Engineer: A tyrosine on one of the target's helices meets a cluster of binder phenylalanines. The target is an SGNH hydrolase-type esterase domain-containing protein from Actinomycetes.

Target sequence: MEGHRALIKRARARGVKVAGATLLPYRGSQYFRARGERVRDALNDWIRTSGAYGAVVDFDKIMADPADSDQINPAYDSGDKLHPGDAGYRVMAKAVNPRILG

Starting minibinder: MFFSREELERELRRAKSPMVLIYVTIDDPGQEEFAREFARFLAEEQGYEYLGTLVLPNPEDPDLLTFIFVFRRKRR

A model of the two together, with the target as the first chain:
Amino acid sequence: MEGHRALIKRARARGVKVAGATLLPYRGSQYFRARGERVRDALNDWIRTSGAYGAVVDFDKIMADPADSDQINPAYDSGDKLHPGDAGYRVMAKAVNPRILG
Amino acid sequence: MFFSREELERELRRAKSPMVLIYVTIDDPGQEEFAREFARFLAEEQGYEYLGTLVLPNPEDPDLLTFIFVFRRKRR
Repeated sequence: MEGHRALIKRARARGVKVAGATLLPYRGSQYFRARGERVRDALNDWIRTSGAYGAVVDFDKIMADPADSDQINPAYDSGDKLHPGDAGYRVMAKAVNPRILG
Repeated sequence: MFFSREELERELRRAKSPMVLIYVTIDDPGQEEFAREFARFLAEEQGYEYLGTLVLPNPEDPDLLTFIFVFRRKRR
């Protein structure tokens, strides 16, 4: 944790814009594990609330299926419930716009 | 293109340009594809110049990797 925080601090001290993105939902994928989901929830909370980043991009929320927030929205899914399809990547890319970076 | 930690630190020491770092943490085996596709779409959609990616292990879970995508914003 200290290595990541230190690097972020040094970058921001030089005026470099730093964004942190929340982790995408992945329930239903072949890699889903309960421990991994607990870790994802904890990391997403930290990313949203820590103040370490200059901006937060909430991929977790943006990419979530409205019917089950722990799964990727089928419209954004490549088919494996893990990797975004083209529409998913485009939405993620649009979310990282200059306006939110300041 | 993948940076080492040292290469990124060197770029930061020299950075007088409008650099942008984007931290993305993902689980496991699609990370090379994710890195390529996300960088491609970000460059395409926002017009950023992609400089490289540093990959670090996540301190909370060794099965997670944190990608630091490094871009240069276009100047006005």

How do they fit together?

Analyst: That tyrosine is Y89, and the binder's second helix lies against it. The binder's first strand pairs with the target strand spanning K17 to A21. Structures here are computed, and every effect on binding comes from calculation rather than experiment.

Engineer: What happens with I to R at position 26, P to E at 59 and L to F at 64?

Analyst: Predicted binding is stronger, so this mutant becomes the parent. On the first strand, R26 reaches target Y26 and Y31, where isoleucine had no stable contact. In the loop, E59 adds a hydrogen bond to the target's G3 backbone, and F64 settles against target L23, G36 and V39, a patch leucine only skirted. Better hydrophobic filling may help, but the substitutions share the credit.

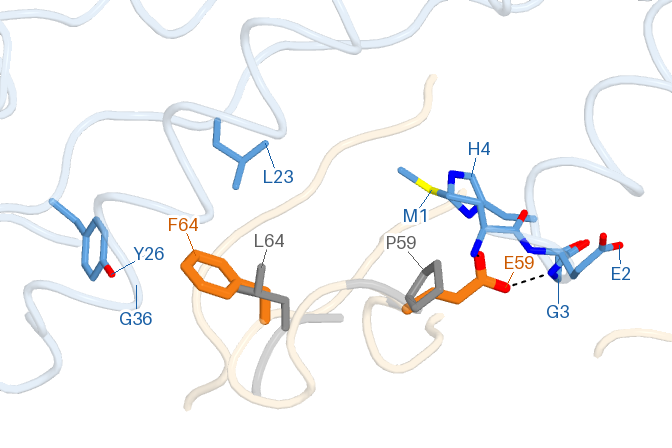
L to F at 64 and P to E at 59 near target M1, G3, L23 and G36, with old side chains gray, new ones orange and target residues blue. Here and below, any dashes link polar atoms that lie close in one sampled model; the text counts only contacts that most of the models share.

Engineer: M to L at position 19, F to V at 34, N to L at 58 and E to Q at 59?

Analyst: By the model, this mutant is far less likely to bind. It has no reliable placement, so its contacts are unknown. In the parent, M19 touches target K17 and L101, and F34 meets target Y89. Losing that aromatic ring is one possible cause.

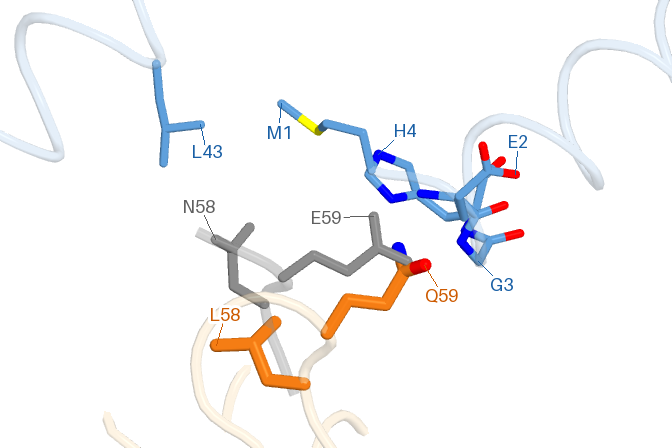
E to Q at 59 and N to L at 58, overlaid on the parent's pose near target M1, G3 and L43.

Engineer: L to V at position 42 and T to D at 66?

Analyst: Predicted binding is about the same, and the parent stays. Valine preserves the second helix's contact with target A93 and V96, suggesting that a smaller hydrophobic residue suffices. On the third strand, D66 only grazes target H4, which threonine rested against.

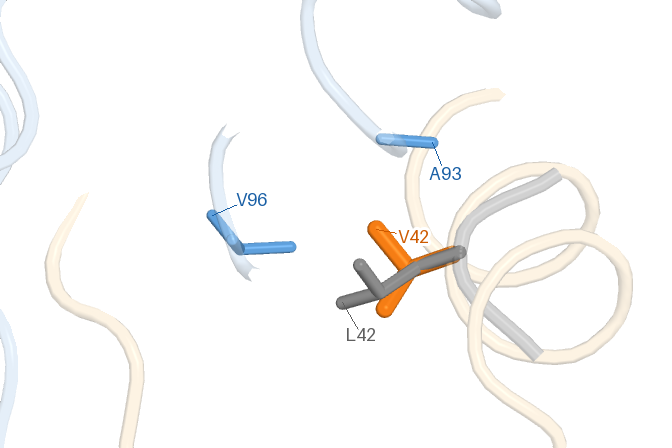
L to V at 42 beside target A93 and V96.

Engineer: L to E at position 12, R to E at 13, E to W at 45 and N to W at 58?

Analyst: The mutant is predicted to bind more weakly. Neither new glutamate in the first helix holds a contact, whereas R13 lay against target R14. W45 cannot form glutamate's salt bridge with target R90. W58 gains target M1, H4, V39 and L43, apparently without compensating.

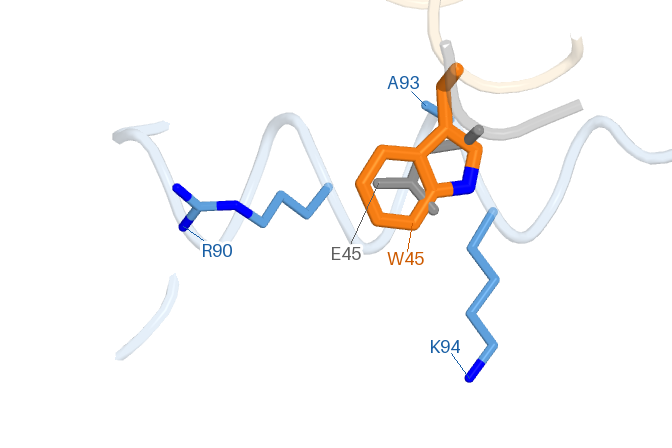
E to W at 45 beside target R90, A93 and K94.

Engineer: R to H at position 5, E to W at 45, Y to M at 48 and E to W at 59?

Analyst: Predicted binding weakens. H5 removes a like-charge pairing with target R10, but W45 loses the R90 salt bridge, and M48 and W59 give up hydrogen bonds to the target backbone at V96 and G3. Those polar losses may outweigh any relief.

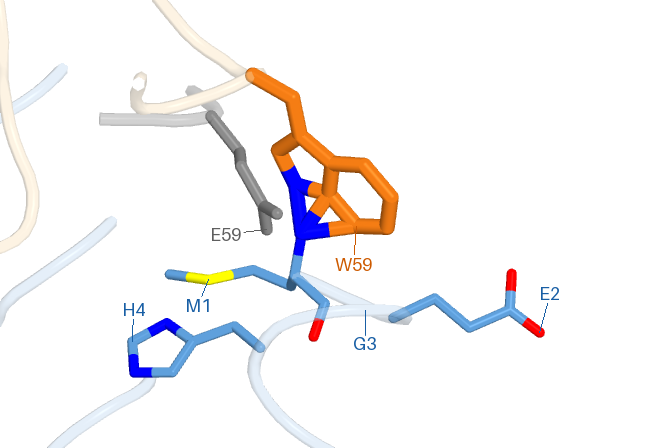
E to W at 59 beside target M1 through H4.

Engineer: E to N at position 9, L to I at 12 and Y to H at 48?

Analyst: This one is less likely to bind, by the model. Neutral N9 loses the salt bridge to target R10, while position 12 remains peripheral. Loop residue Y48 hydrogen-bonds to the target's V96 backbone and covers P98 and L101; the shorter histidine hardly reaches that patch.

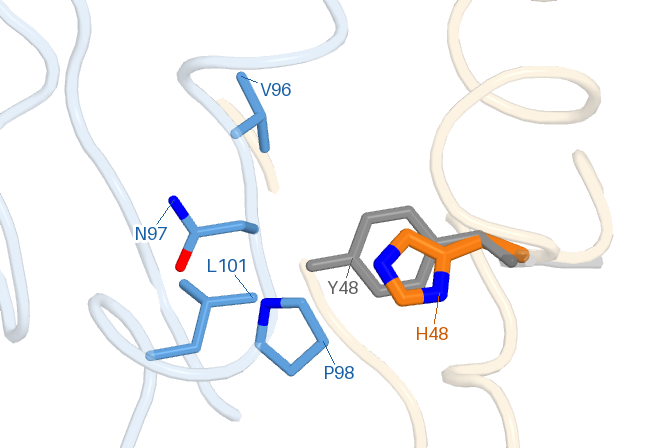
Y to H at 48 near target V96, P98 and L101.

Engineer: L to I at position 12, V to I at 20, Y to F at 23 and E to R at 37?

Analyst: The mutant is predicted to bind more tightly and becomes the parent. I20 keeps the strand pairing and adds contact with target V16. F23 stays against target L24 and F59, and I12 remains marginal. On the second helix, R37 keeps target Y89 and forms a salt bridge with D86. Matching that acid with a positive charge plausibly helps, though it isn't tested alone.

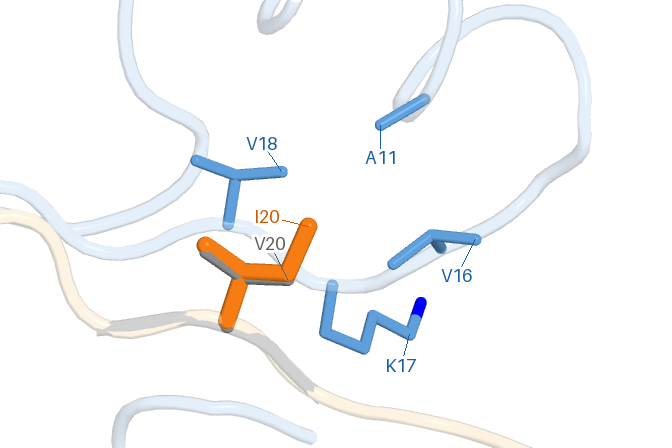
V to I at 20 near target V16, K17 and V18.

Engineer: I to H at position 12, R to H at 26, Q to D at 31 and Q to K at 46?

Analyst: Predicted binding is much weaker. H12 makes only glancing contact, and H26 loses target Y26. At the second helix's end, K46 loses target V96 and glutamine's hydrogen bond to the A93 backbone. D31 gains a hydrogen bond to target H83, seemingly too little to offset the rest.

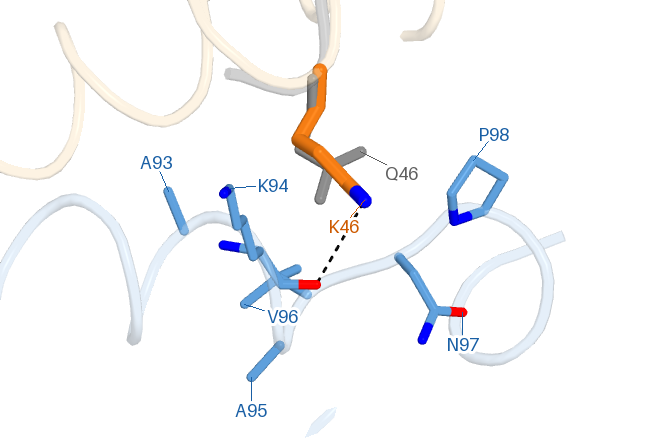
Q to K at 46 beside target A93 through P98.

Engineer: I to Y at position 12, L to Y at 21 and Q to Y at 46?

Analyst: The model makes binding far less likely. Y12 gains target R14 and V16, and Y21 pairs with the target strand, but Y46 loses the hydrogen bond to the target's A93 backbone. Binder E45 also parts from target R90. The bulky rings may shift the fit despite their added contacts.

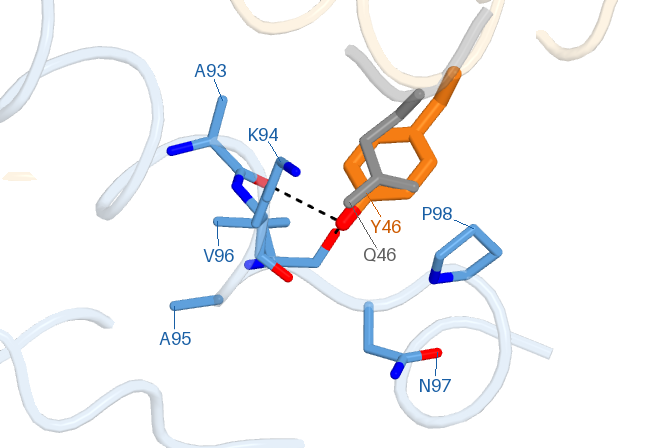
Q to Y at 46 near target A93, K94, V96 and P98.

Engineer: D to A at position 27 and T to D at 66?

Analyst: Predicted binding strengthens, making this the parent. In the loop, A27 rests on target Y26, where aspartate merely brushed Y31. D66 hydrogen-bonds to target H4, which threonine no longer held. The earlier mutant with D66 left predicted binding unchanged, so alanine may matter more, but the backgrounds differ.

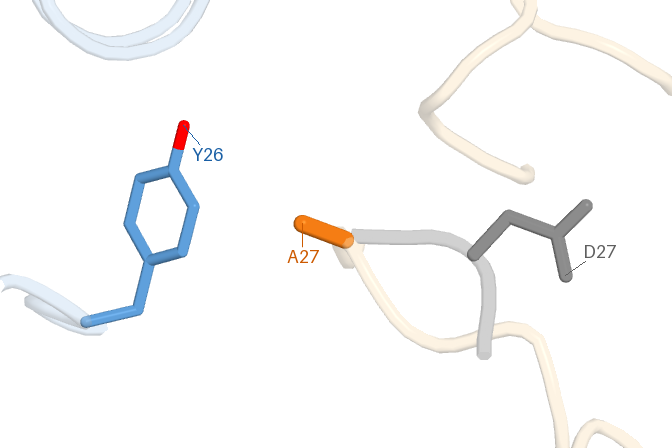
D to A at 27 beside target Y26, with the old binder overlaid on the new pose.

Engineer: I to Y at position 12, D to H at 28, E to D at 60 and R to S at 75?

Analyst: It is predicted to bind much more weakly. Y12 trades target L7 for R14 and V16, H28 loses aspartate's hydrogen bond to target H83, and the shorter D60 leaves target M1. Position 75 has no lasting contact either way, so the other substitutions are likelier causes.

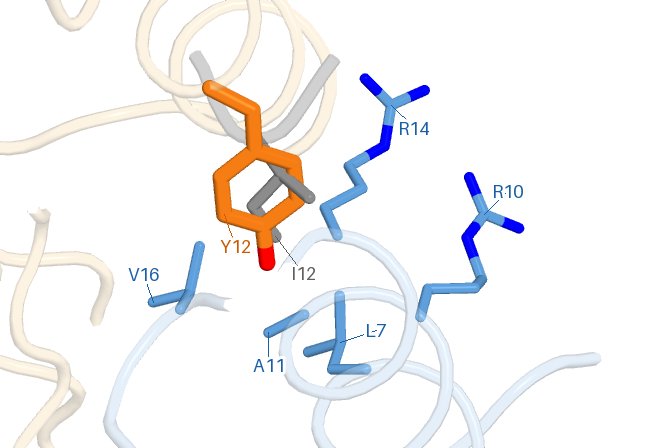
I to Y at 12 near target L7, A11, R14 and V16.

Engineer: V to L at position 24 and R to Q at 76?

Analyst: Predicted binding hardly changes, so the parent stays. L24 reaches further from the first strand onto target A21 and F59, while binder F34 loses target M92, perhaps cancelling the gain. Position 76 stays clear of the target.

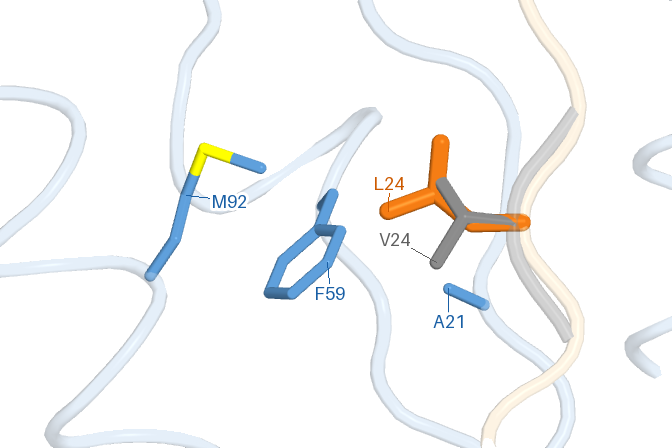
V to L at 24 near target A21, F59 and M92.

Engineer: G to N at position 47 and L to V at 56?

Analyst: By the model, binding is about as likely as before, and the parent stands. Loop position 47 has no stable contact, and second-strand position 56 only skims target H4. Binder E45 loses its salt bridge to target R90 here too, so that loss alone need not be costly.

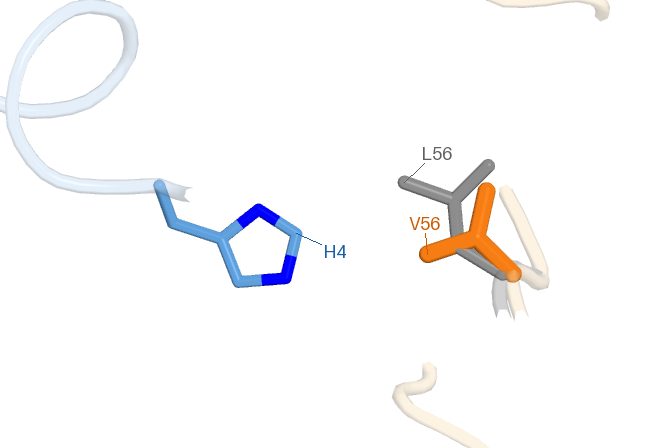
L to V at 56 beside target H4.

Engineer: L to F at position 21, F to R at 41 and E to R at 45?

Analyst: This mutant is far less likely to bind, and the model finds no dependable arrangement. The parent's L21 fits against target V16 and V18, while F41 and E45 both meet target R90. Arginines there could repel R90, and phenylalanine could crowd the strand.

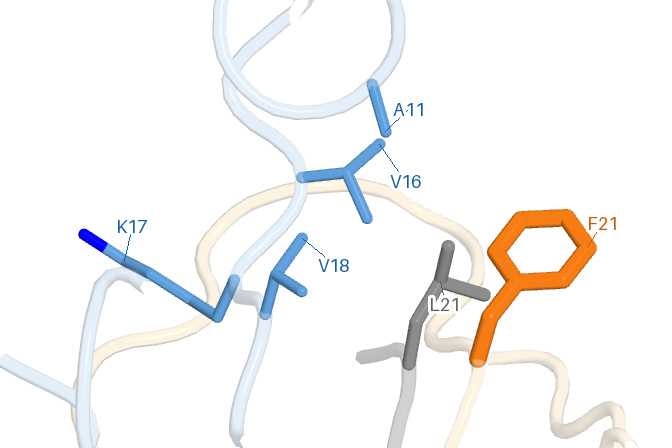
L to F at 21, overlaid on the parent's pose near target V16 and V18.

Engineer: P to R at position 29 and F to Y at 41?

Analyst: Predicted binding is far weaker. Y41 keeps target D86, Y89 and R90 and adds a hydrogen bond to D86. However, R29 loses proline's contact with target Y31, and binder R26, A27 and D28 lose their holds on target L82, Y26 and H83. Proline may brace this loop, though the hydroxyl could also disturb the fit.

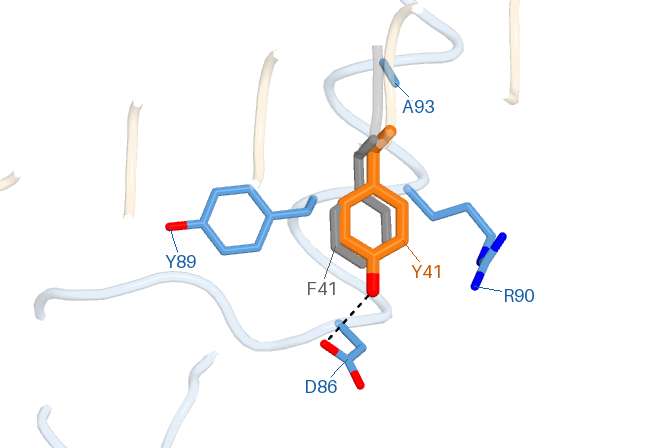
F to Y at 41 beside target D86, Y89 and R90.

Engineer: A to G at position 27 and L to K at 42?

Analyst: The mutant is predicted to bind far more weakly. Without alanine's methyl, G27 loses target Y26. K42 hydrogen-bonds to the target backbone at A93 and V96, but puts a charge on a hydrophobic patch where leucine and valine both fit, which may be costly.

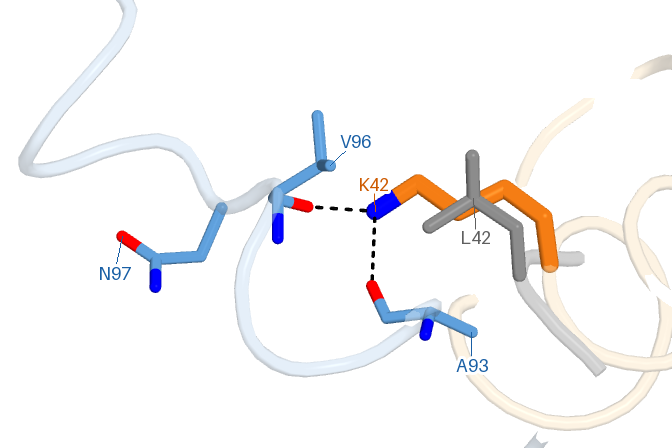
L to K at 42 beside target A93, V96 and N97.

Engineer: L to M at position 21, F to I at 34 and E to D at 59?

Analyst: Much weaker binding is predicted. M21 keeps the strand pairing but swaps target V18 for L7 and A11. I34 moves from target Y89 and M92 to L82, H83 and P84, and D59 loses the hydrogen bond to target G3. These shifts suggest a poorer overall fit.

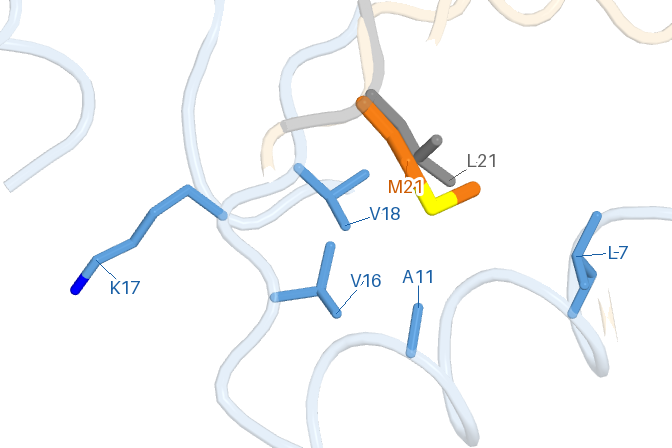
L to M at 21 near target L7, A11, V16 and V18.

Engineer: D to N at position 28 and F to Y at 38?

Analyst: By the model, binding becomes far less likely. N28 loses the hydrogen bond to target H83, and binder R26 and A27 lose their holds on target L82 and Y26. Y38 keeps target F59, Y89 and M92, but its hydroxyl may be unwelcome in that hydrophobic setting.

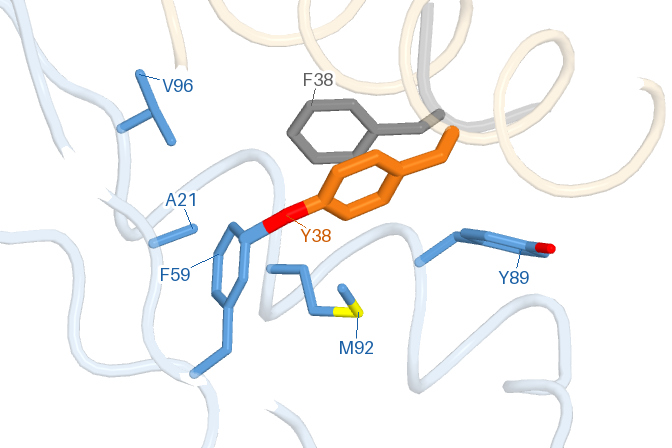
F to Y at 38 among target F59, Y89 and M92.

Engineer: Which design comes out best?

Analyst: The parent that gained A27 and D66, which also carries I12, I20, F23, R26, R37, E59 and F64. Its predicted binding is far stronger than the starting design's, with a confidently modelled interface.

Its sequence: MFFSREELEREIRRAKSPMILIFVTRADPGQEEFARRFARFLAEEQGYEYLGTLVLPNEEDPDFLDFIFVFRRKRR

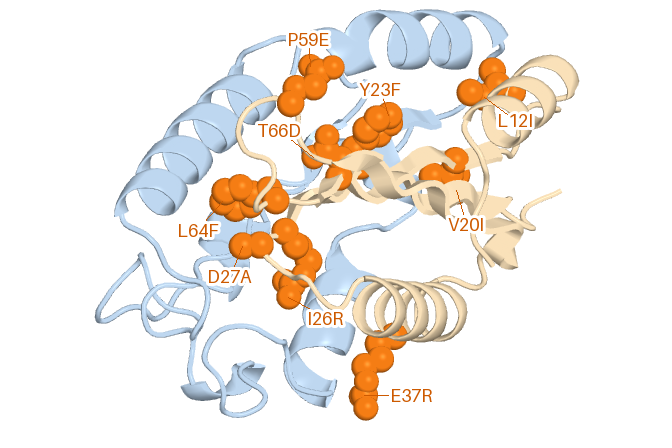
The final complex, with the target pale blue, the binder pale orange and side chains that differ from the start as orange spheres.

Engineer: What does this target want from a binder?

Analyst: The predictions favor a strand paired with target K17 to A21, carrying hydrophobic I20, L21 and F23. They favor binder phenylalanines at 34, 38 and 41 around target Y89, leucine or valine at 42, and F64 against target L23 and V39. Around these, binder R37 complements target D86, Q46 and Y48 hydrogen-bond to the target backbone, and the loop through A27, D28 and P29 meets target Y26, H83 and Y31.

They disfavor disturbing that loop, replacing L21 or Q46, shrinking F34, and adding positive charge at binder positions 41, 42 or 45. Because the substitutions come in groups, each individual preference remains an inference.